User: The target is a Knr4/Smi1-like domain-containing protein.

Target sequence: MRLTLEESEQALSVQELNEFQEKFNVQLPTAFREFYLKHNGGDLSERCSENEFLLGGFTPIKYGNAPIEVVYRDLVDDIPSLKGMIPFAYDQGGNSFLLSLKEDDFENIYLYLMDEEDLAFVCESFEEFLAELTSQ

Starting minibinder: GVEEIKEELVKEGVSIFKELMKSELFKDKSKFKESLKVVYIYIFKYIRRLAKEQGLTEKEIQQALLELLKKIKAVAAEN

Predicted structure:
């Protein structure tokens, strides 16, 4: 299944993505960088909405009303233990997919279940996340 | 059994969705997509809570929510 996104925000330059990366003092995974340079966020199209992650869409960087920078700040302010985890996407129930930049679980992806205040492991990397999403 | 619980939860979610489609949330057709997102979030949170109370695992909950999504999309497609 080809991934189709709607309402992507303004495309990022490499420089803008580097500026985002600098906020975390680590190198972002290559698959993550390549994806966001191609698609700065966006909602999954109707054809793609019936996916195994119940993924609703990807949160844009820098642009839009609620970019990752804003979502991250608000998330970490409420739940400091999530520092170093990027909220790059959301499911159709409003839960956040997080990419860990922490040393011990670098690149791992979790679903943060807000009402349960719980992290559910999803997969080991952003590359694997995209592969599972498109495997149908 | 678990399959009967999943079926009951899906039926309840579809019923709630049909009632919300009649509400003021969908009166403004220019905001239809936004209203769907709000309703999906509400229904999924509600159904997930009930599923946990019934003792379903996360895998079973995801299966029920995916089936629910398929059915409510079919209902929404009439618009």

Model: All structures and binding outcomes here are computed predictions, with no experiment behind them.

User: What does Leu69→Gln do in the binder's third helix?

Model: The starting design has no reliable placement on the target, so Leu69 has no assignable partners. Predicted binding is weaker with glutamine. This design also lacks a dependable pose, leaving no contacts to explain the drop.

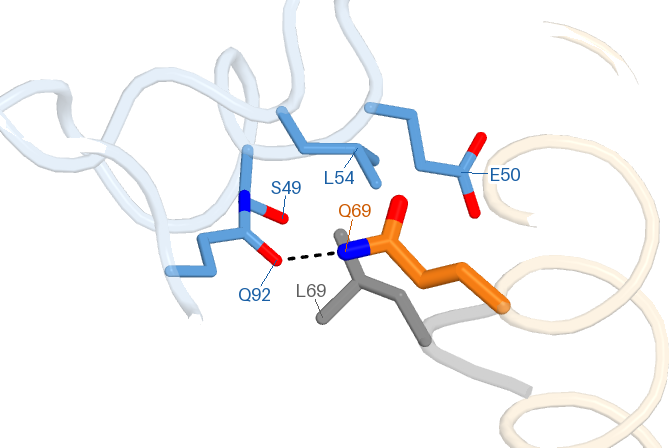
Leu69→Gln, with the old side chain in gray, the new one in orange, and target Ser49, Glu50, Leu54 and Gln92 in blue. In every panel, a dashed line is a polar contact in that particular model; a bond that most other predictions lack is treated as absent in the text.

User: And Lys33→Arg, in the second helix?

Model: Lys33's partners are likewise unknown. The modelled interface is about as good as before, so the start remains the working design. Arginine finds no lasting contact with the target, which may be why it matters little.

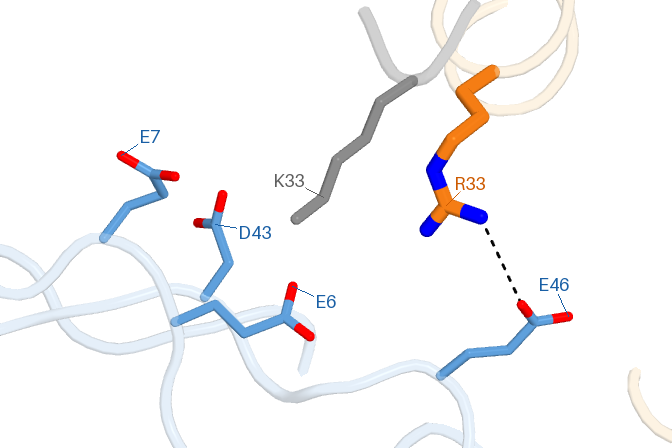
Lys33→Arg, shown with target Glu6, Glu7, Asp43 and Glu46.

User: How does Phe44→Arg fare on that helix?

Model: Phe44 has no defined contacts in the starting design. Trading its ring for a charged chain makes the modelled interface deteriorate. The pose stays uncertain, and so does the cause.

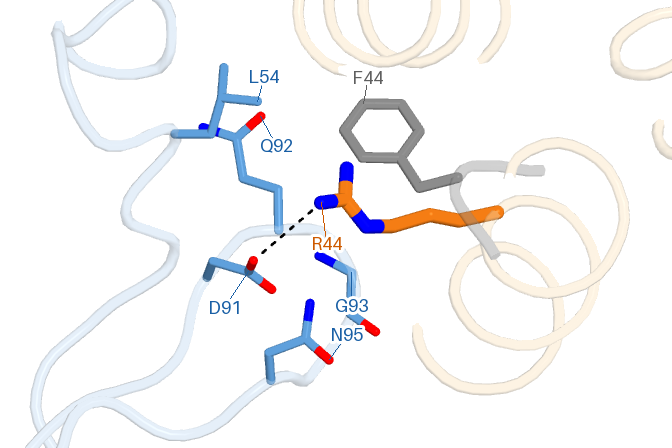
Phe44→Arg with target Leu54, Asp91, Gln92, Gly93 and Asn95.

User: What about Lys73→Leu, in the third helix?

Model: What Lys73 touches in the start cannot be said. Predicted binding weakens, again without a trustworthy pose. Losing a positive charge may be unhelpful against this acidic target, but that is only a guess.

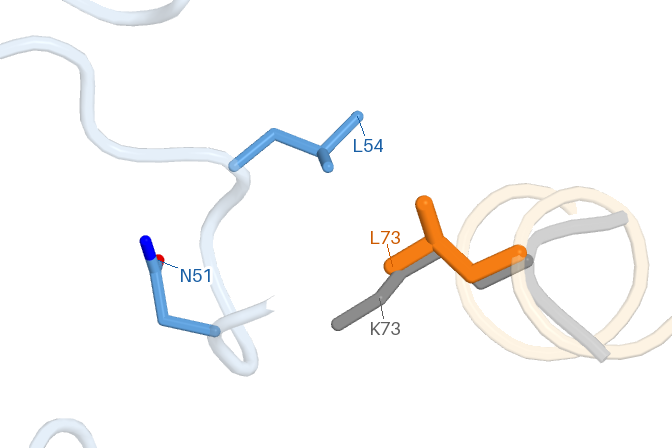
Lys73→Leu with target Asn51 and Leu54, the old binder laid onto the new pose.

User: What happens with Lys45→Arg, in the second helix?

Model: Lys45 also has no assignable partners. Predicted binding becomes much stronger, and this is now the working design. The binder takes a defined pose, with Arg45 forming a salt bridge to target Asp115, hydrogen-bonding to the Gly93 backbone, and resting against Gly93, Met114 and Asp115. Both side chains are positive, so the gain probably comes from arginine's longer reach and its flat guanidinium group, which can engage neighbouring acceptors together.

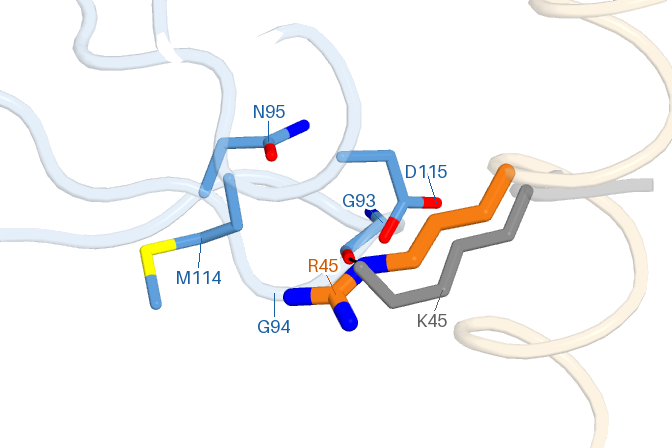
Lys45→Arg with target Gly93, Met114 and Asp115.

User: And the same replacement earlier in that helix, Lys37→Arg?

Model: Lys37 forms a salt bridge with target Asp43. Predicted binding is essentially unchanged, and the working design keeps lysine. Arginine makes the same bridge, suggesting that either positive group serves.

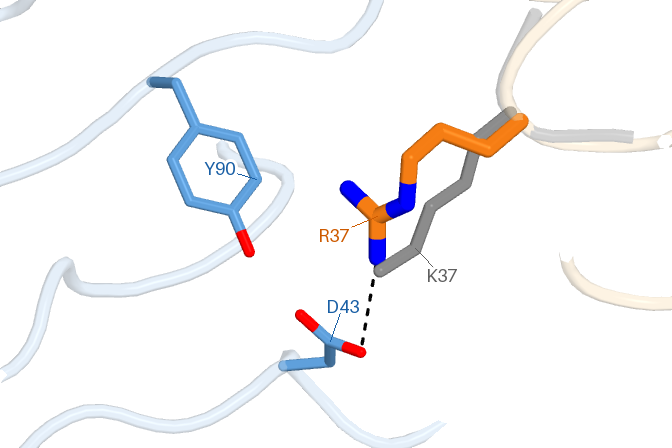
Lys37→Arg alongside target Asp43 and Tyr90.

User: What does Leu69→Thr do?

Model: In the working design, Leu69 lies against target Glu50 and Gln92. The modelled interface deteriorates sharply, and the binder can no longer be placed reliably. Threonine is shorter, more polar and less suited to helices, so it may fail to reproduce leucine's packing.

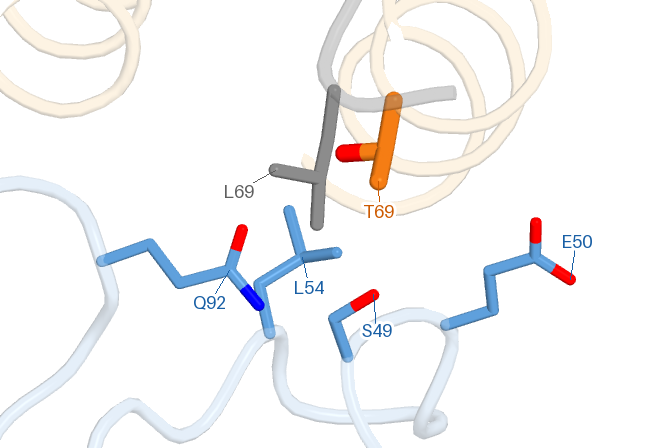
Leu69→Thr with target Ser49, Glu50, Leu54 and Gln92.

User: How about Glu58→Lys, early in the third helix?

Model: Glu58 only grazes target Leu113. With the charge reversed, predicted binding is far weaker. No dependable pose remains, so the reason is unclear, though a positive group may be poorly suited to the surface around that leucine.

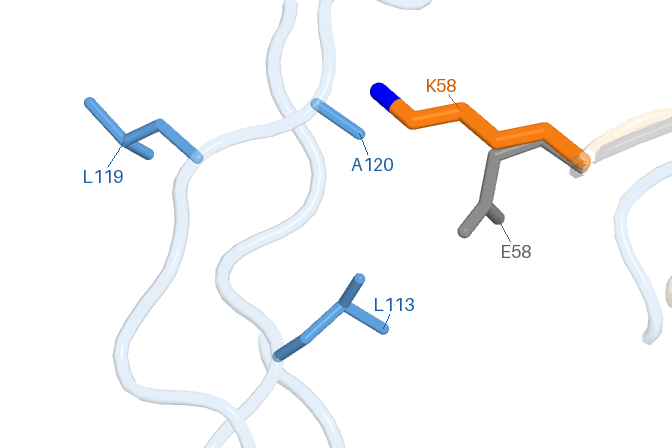
Glu58→Lys laid onto the earlier design's pose, with target Leu113, Leu119 and Ala120.

User: And Glu58→Phe?

Model: The starting point is again glutamate's faint contact with target Leu113. The modelled interface improves, and Phe58 joins Arg45 in the working design. The ring settles against target Leu111, Leu113 and Ala120, a nonpolar patch on the strands. Covering it plausibly outweighs the packing lost between binder Tyr40 and target Gln92, and between binder Arg45 and target Gly93.

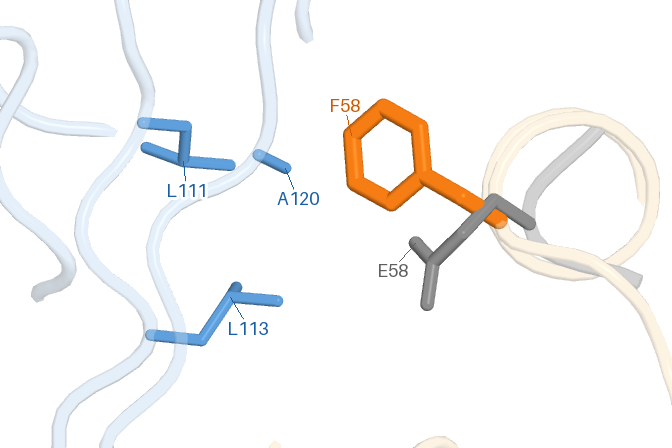
Glu58→Phe with target Leu111, Leu113 and Ala120.

User: What does Leu69→Gln do in this background?

Model: Here Leu69 leans on target Glu50. Predicted binding comes out much weaker. Glutamine keeps that contact and adds hydrogen bonds to the target's Ser49 backbone and to Gln92. These may not repay the cost of stripping water from an amide where a nonpolar side chain fits.

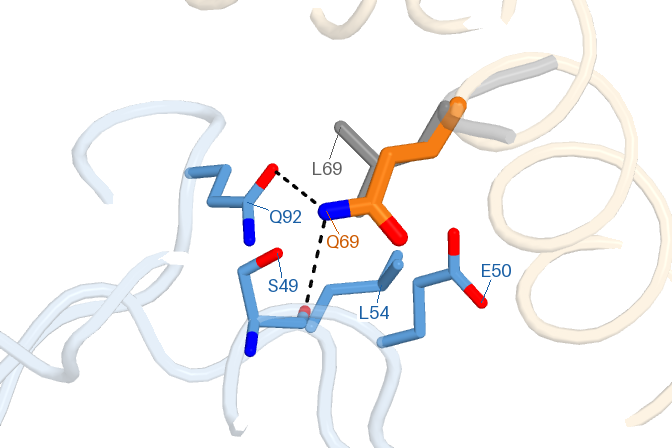
Leu69→Gln, drawn with target Ser49, Glu50, Leu54 and Gln92.

User: What comes of Phe44→Tyr?

Model: Phe44 now sits against target Leu54 and Gln92. Tyrosine gives stronger predicted binding and is carried forward. It retains those partners, extends to Asp91 and Gly93, and hydrogen-bonds to Asp91, so the likely benefit is a polar anchor added without giving up the ring.

Elsewhere, binder Tyr40 gains packing and a hydrogen bond with target Gln92, and binder Lys52 a salt bridge with target Asp118. Binder Lys37 loses its bridge to target Asp43, while binder Arg45 and Arg48 stop packing against target Asp115 and Glu116, respectively. These shifts may also shape the result.

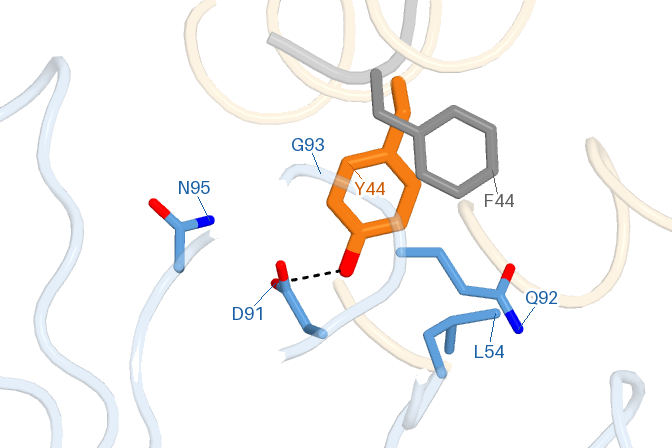
Phe44→Tyr with target Leu54, Asp91, Gln92 and Gly93.

User: How does Leu69→Met compare with that working design?

Model: Leu69 touches target Ser49 and Glu50 at this stage. The modelled interface deteriorates greatly. Methionine contacts target Glu50 and Leu54, while target Gln92 loses its hydrogen bond to binder Tyr40 and its packing with binder Tyr44. Taken with threonine and glutamine, this suggests that leucine's shape matters as well as its nonpolar character.

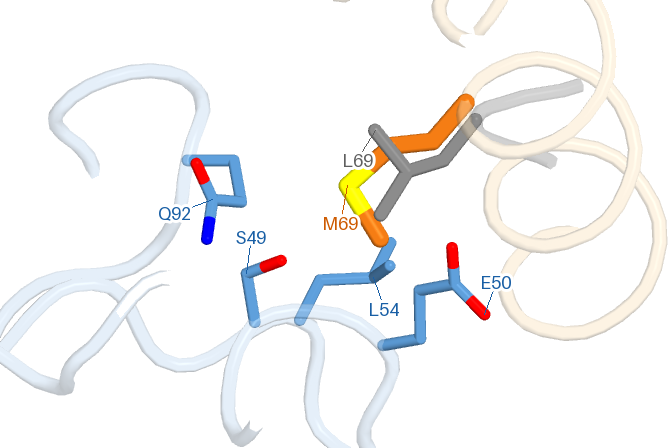
Leu69→Met alongside target Ser49, Glu50, Leu54 and Gln92.

User: And next door, Lys70→Leu?

Model: Lys70 rests against target Glu50. Predicted binding is far weaker with leucine. It still touches Glu50, but binder Tyr40 loses its hydrogen bond to target Gln92. A positive charge near this acidic loop may help even without a salt bridge, though the contacts alone hardly explain so large a drop.

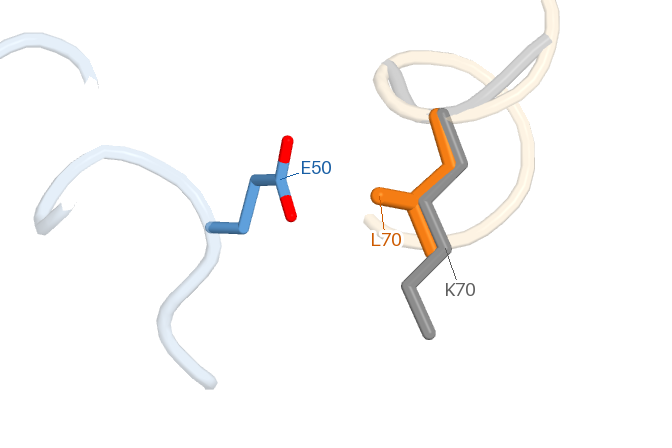
Lys70→Leu with target Glu50.

User: What about Tyr40→Gln, in the second helix?

Model: Tyr40 lies against target Gln92 and hydrogen-bonds to it. The replacement brings a large deterioration in the modelled interface. Glutamine holds no persistent target contact, and binder Gln62 loses its hydrogen bond to the backbone of target Phe53. Although glutamine can form hydrogen bonds, it probably lacks the reach and broad surface needed here.

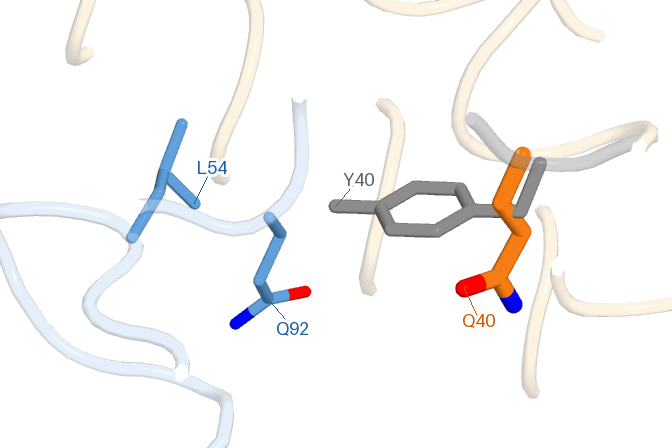
Tyr40→Gln with target Leu54 and Gln92.

User: What does Phe58→Thr do?

Model: Phe58 currently covers target Leu111, Ala120 and Val122. Predicted binding weakens steeply, and the pose becomes uncertain. Threonine is presumably too small and polar to cover this patch, in keeping with phenylalanine's advantage over the charged residues at this position.

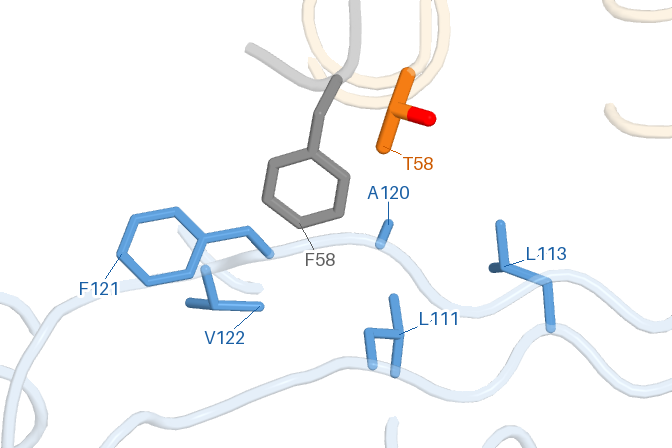
Phe58→Thr with target Leu111, Leu113, Ala120 and Val122.

User: And Arg45→Tyr?

Model: Arg45 touches target Gly93 and forms a salt bridge with Asp115. This design has much weaker predicted binding. Tyrosine contacts target Gly93, Asn95 and Asp115, and hydrogen-bonds to Asn95 and the Gly93 backbone. Binder Tyr44 gains a hydrogen bond to target Asn95 but loses packing with Asp91 and Gln92. Binder Lys52 adds a salt bridge to target Glu116, and binder Leu66 meets target Asn51.

The additions apparently cannot offset the missing Asp115 bridge and the disturbed Tyr44. Since lysine also does much worse than arginine, the position seems to need both charge and geometry.

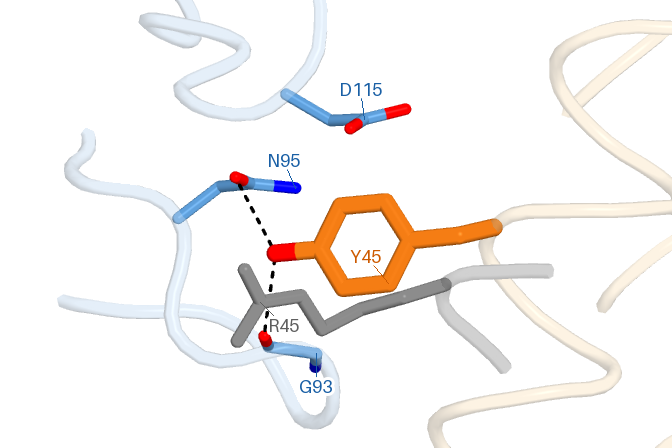
Arg45→Tyr with target Gly93, Asn95 and Asp115.

User: Which design is best overall, and what does this target want from a binder?

Model: The best carries Phe44→Tyr/Lys45→Arg/Glu58→Phe. Its interface is modelled with confidence, and its predicted binding is far stronger than the start's.

Final sequence: GVEEIKEELVKEGVSIFKELMKSELFKDKSKFKESLKVVYIYIYRYIRRLAKEQGLTFKEIQQALLELLKKIKAVAAEN

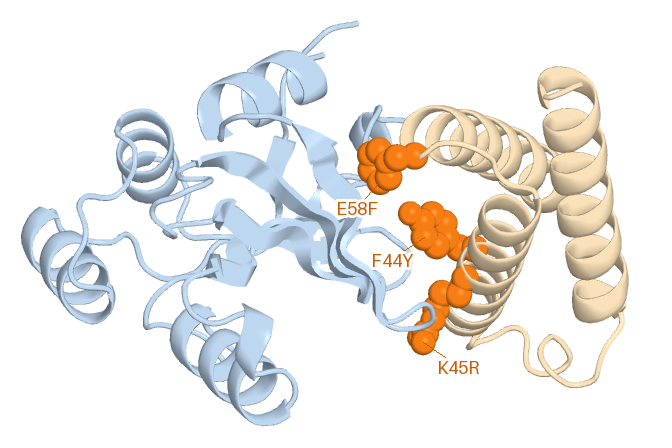
The final complex, with the target in pale blue, the binder in pale orange, and side chains that differ from the start as orange spheres.

The predictions favor an interface carried by the binder's second and third helices. On the second, they favor arginine at 45 to pair with target Asp115, tyrosine at 44 to cover Leu54 and hydrogen-bond to Asp91, and tyrosine at 40 to reach Gln92. On the third, they favor a large nonpolar ring at 58 over target Leu111, Ala120 and Val122, leucine at 69 against Ser49 and Glu50, and lysine at 70 and 73 near Glu50. In the final model, binder Lys73 forms salt bridges with target Glu46 and Glu50 and a hydrogen bond with Ser49.

Other modelled contacts are untested by replacement: binder Arg48 with target Leu113, binder Lys52 with target Glu116 and Asp118, binder Gln62 with the target's Phe53 backbone, and binder Leu65 and Leu66 with target Leu54.

The predictions disfavor small polar or charged side chains at 58, glutamine at 40, arginine at 44, and removing the positive charge at 45, 70 or 73. They also disfavor glutamine, threonine and even methionine at 69. Extra hydrogen bonds appear to help when the existing packing and charge pairing at that position survive.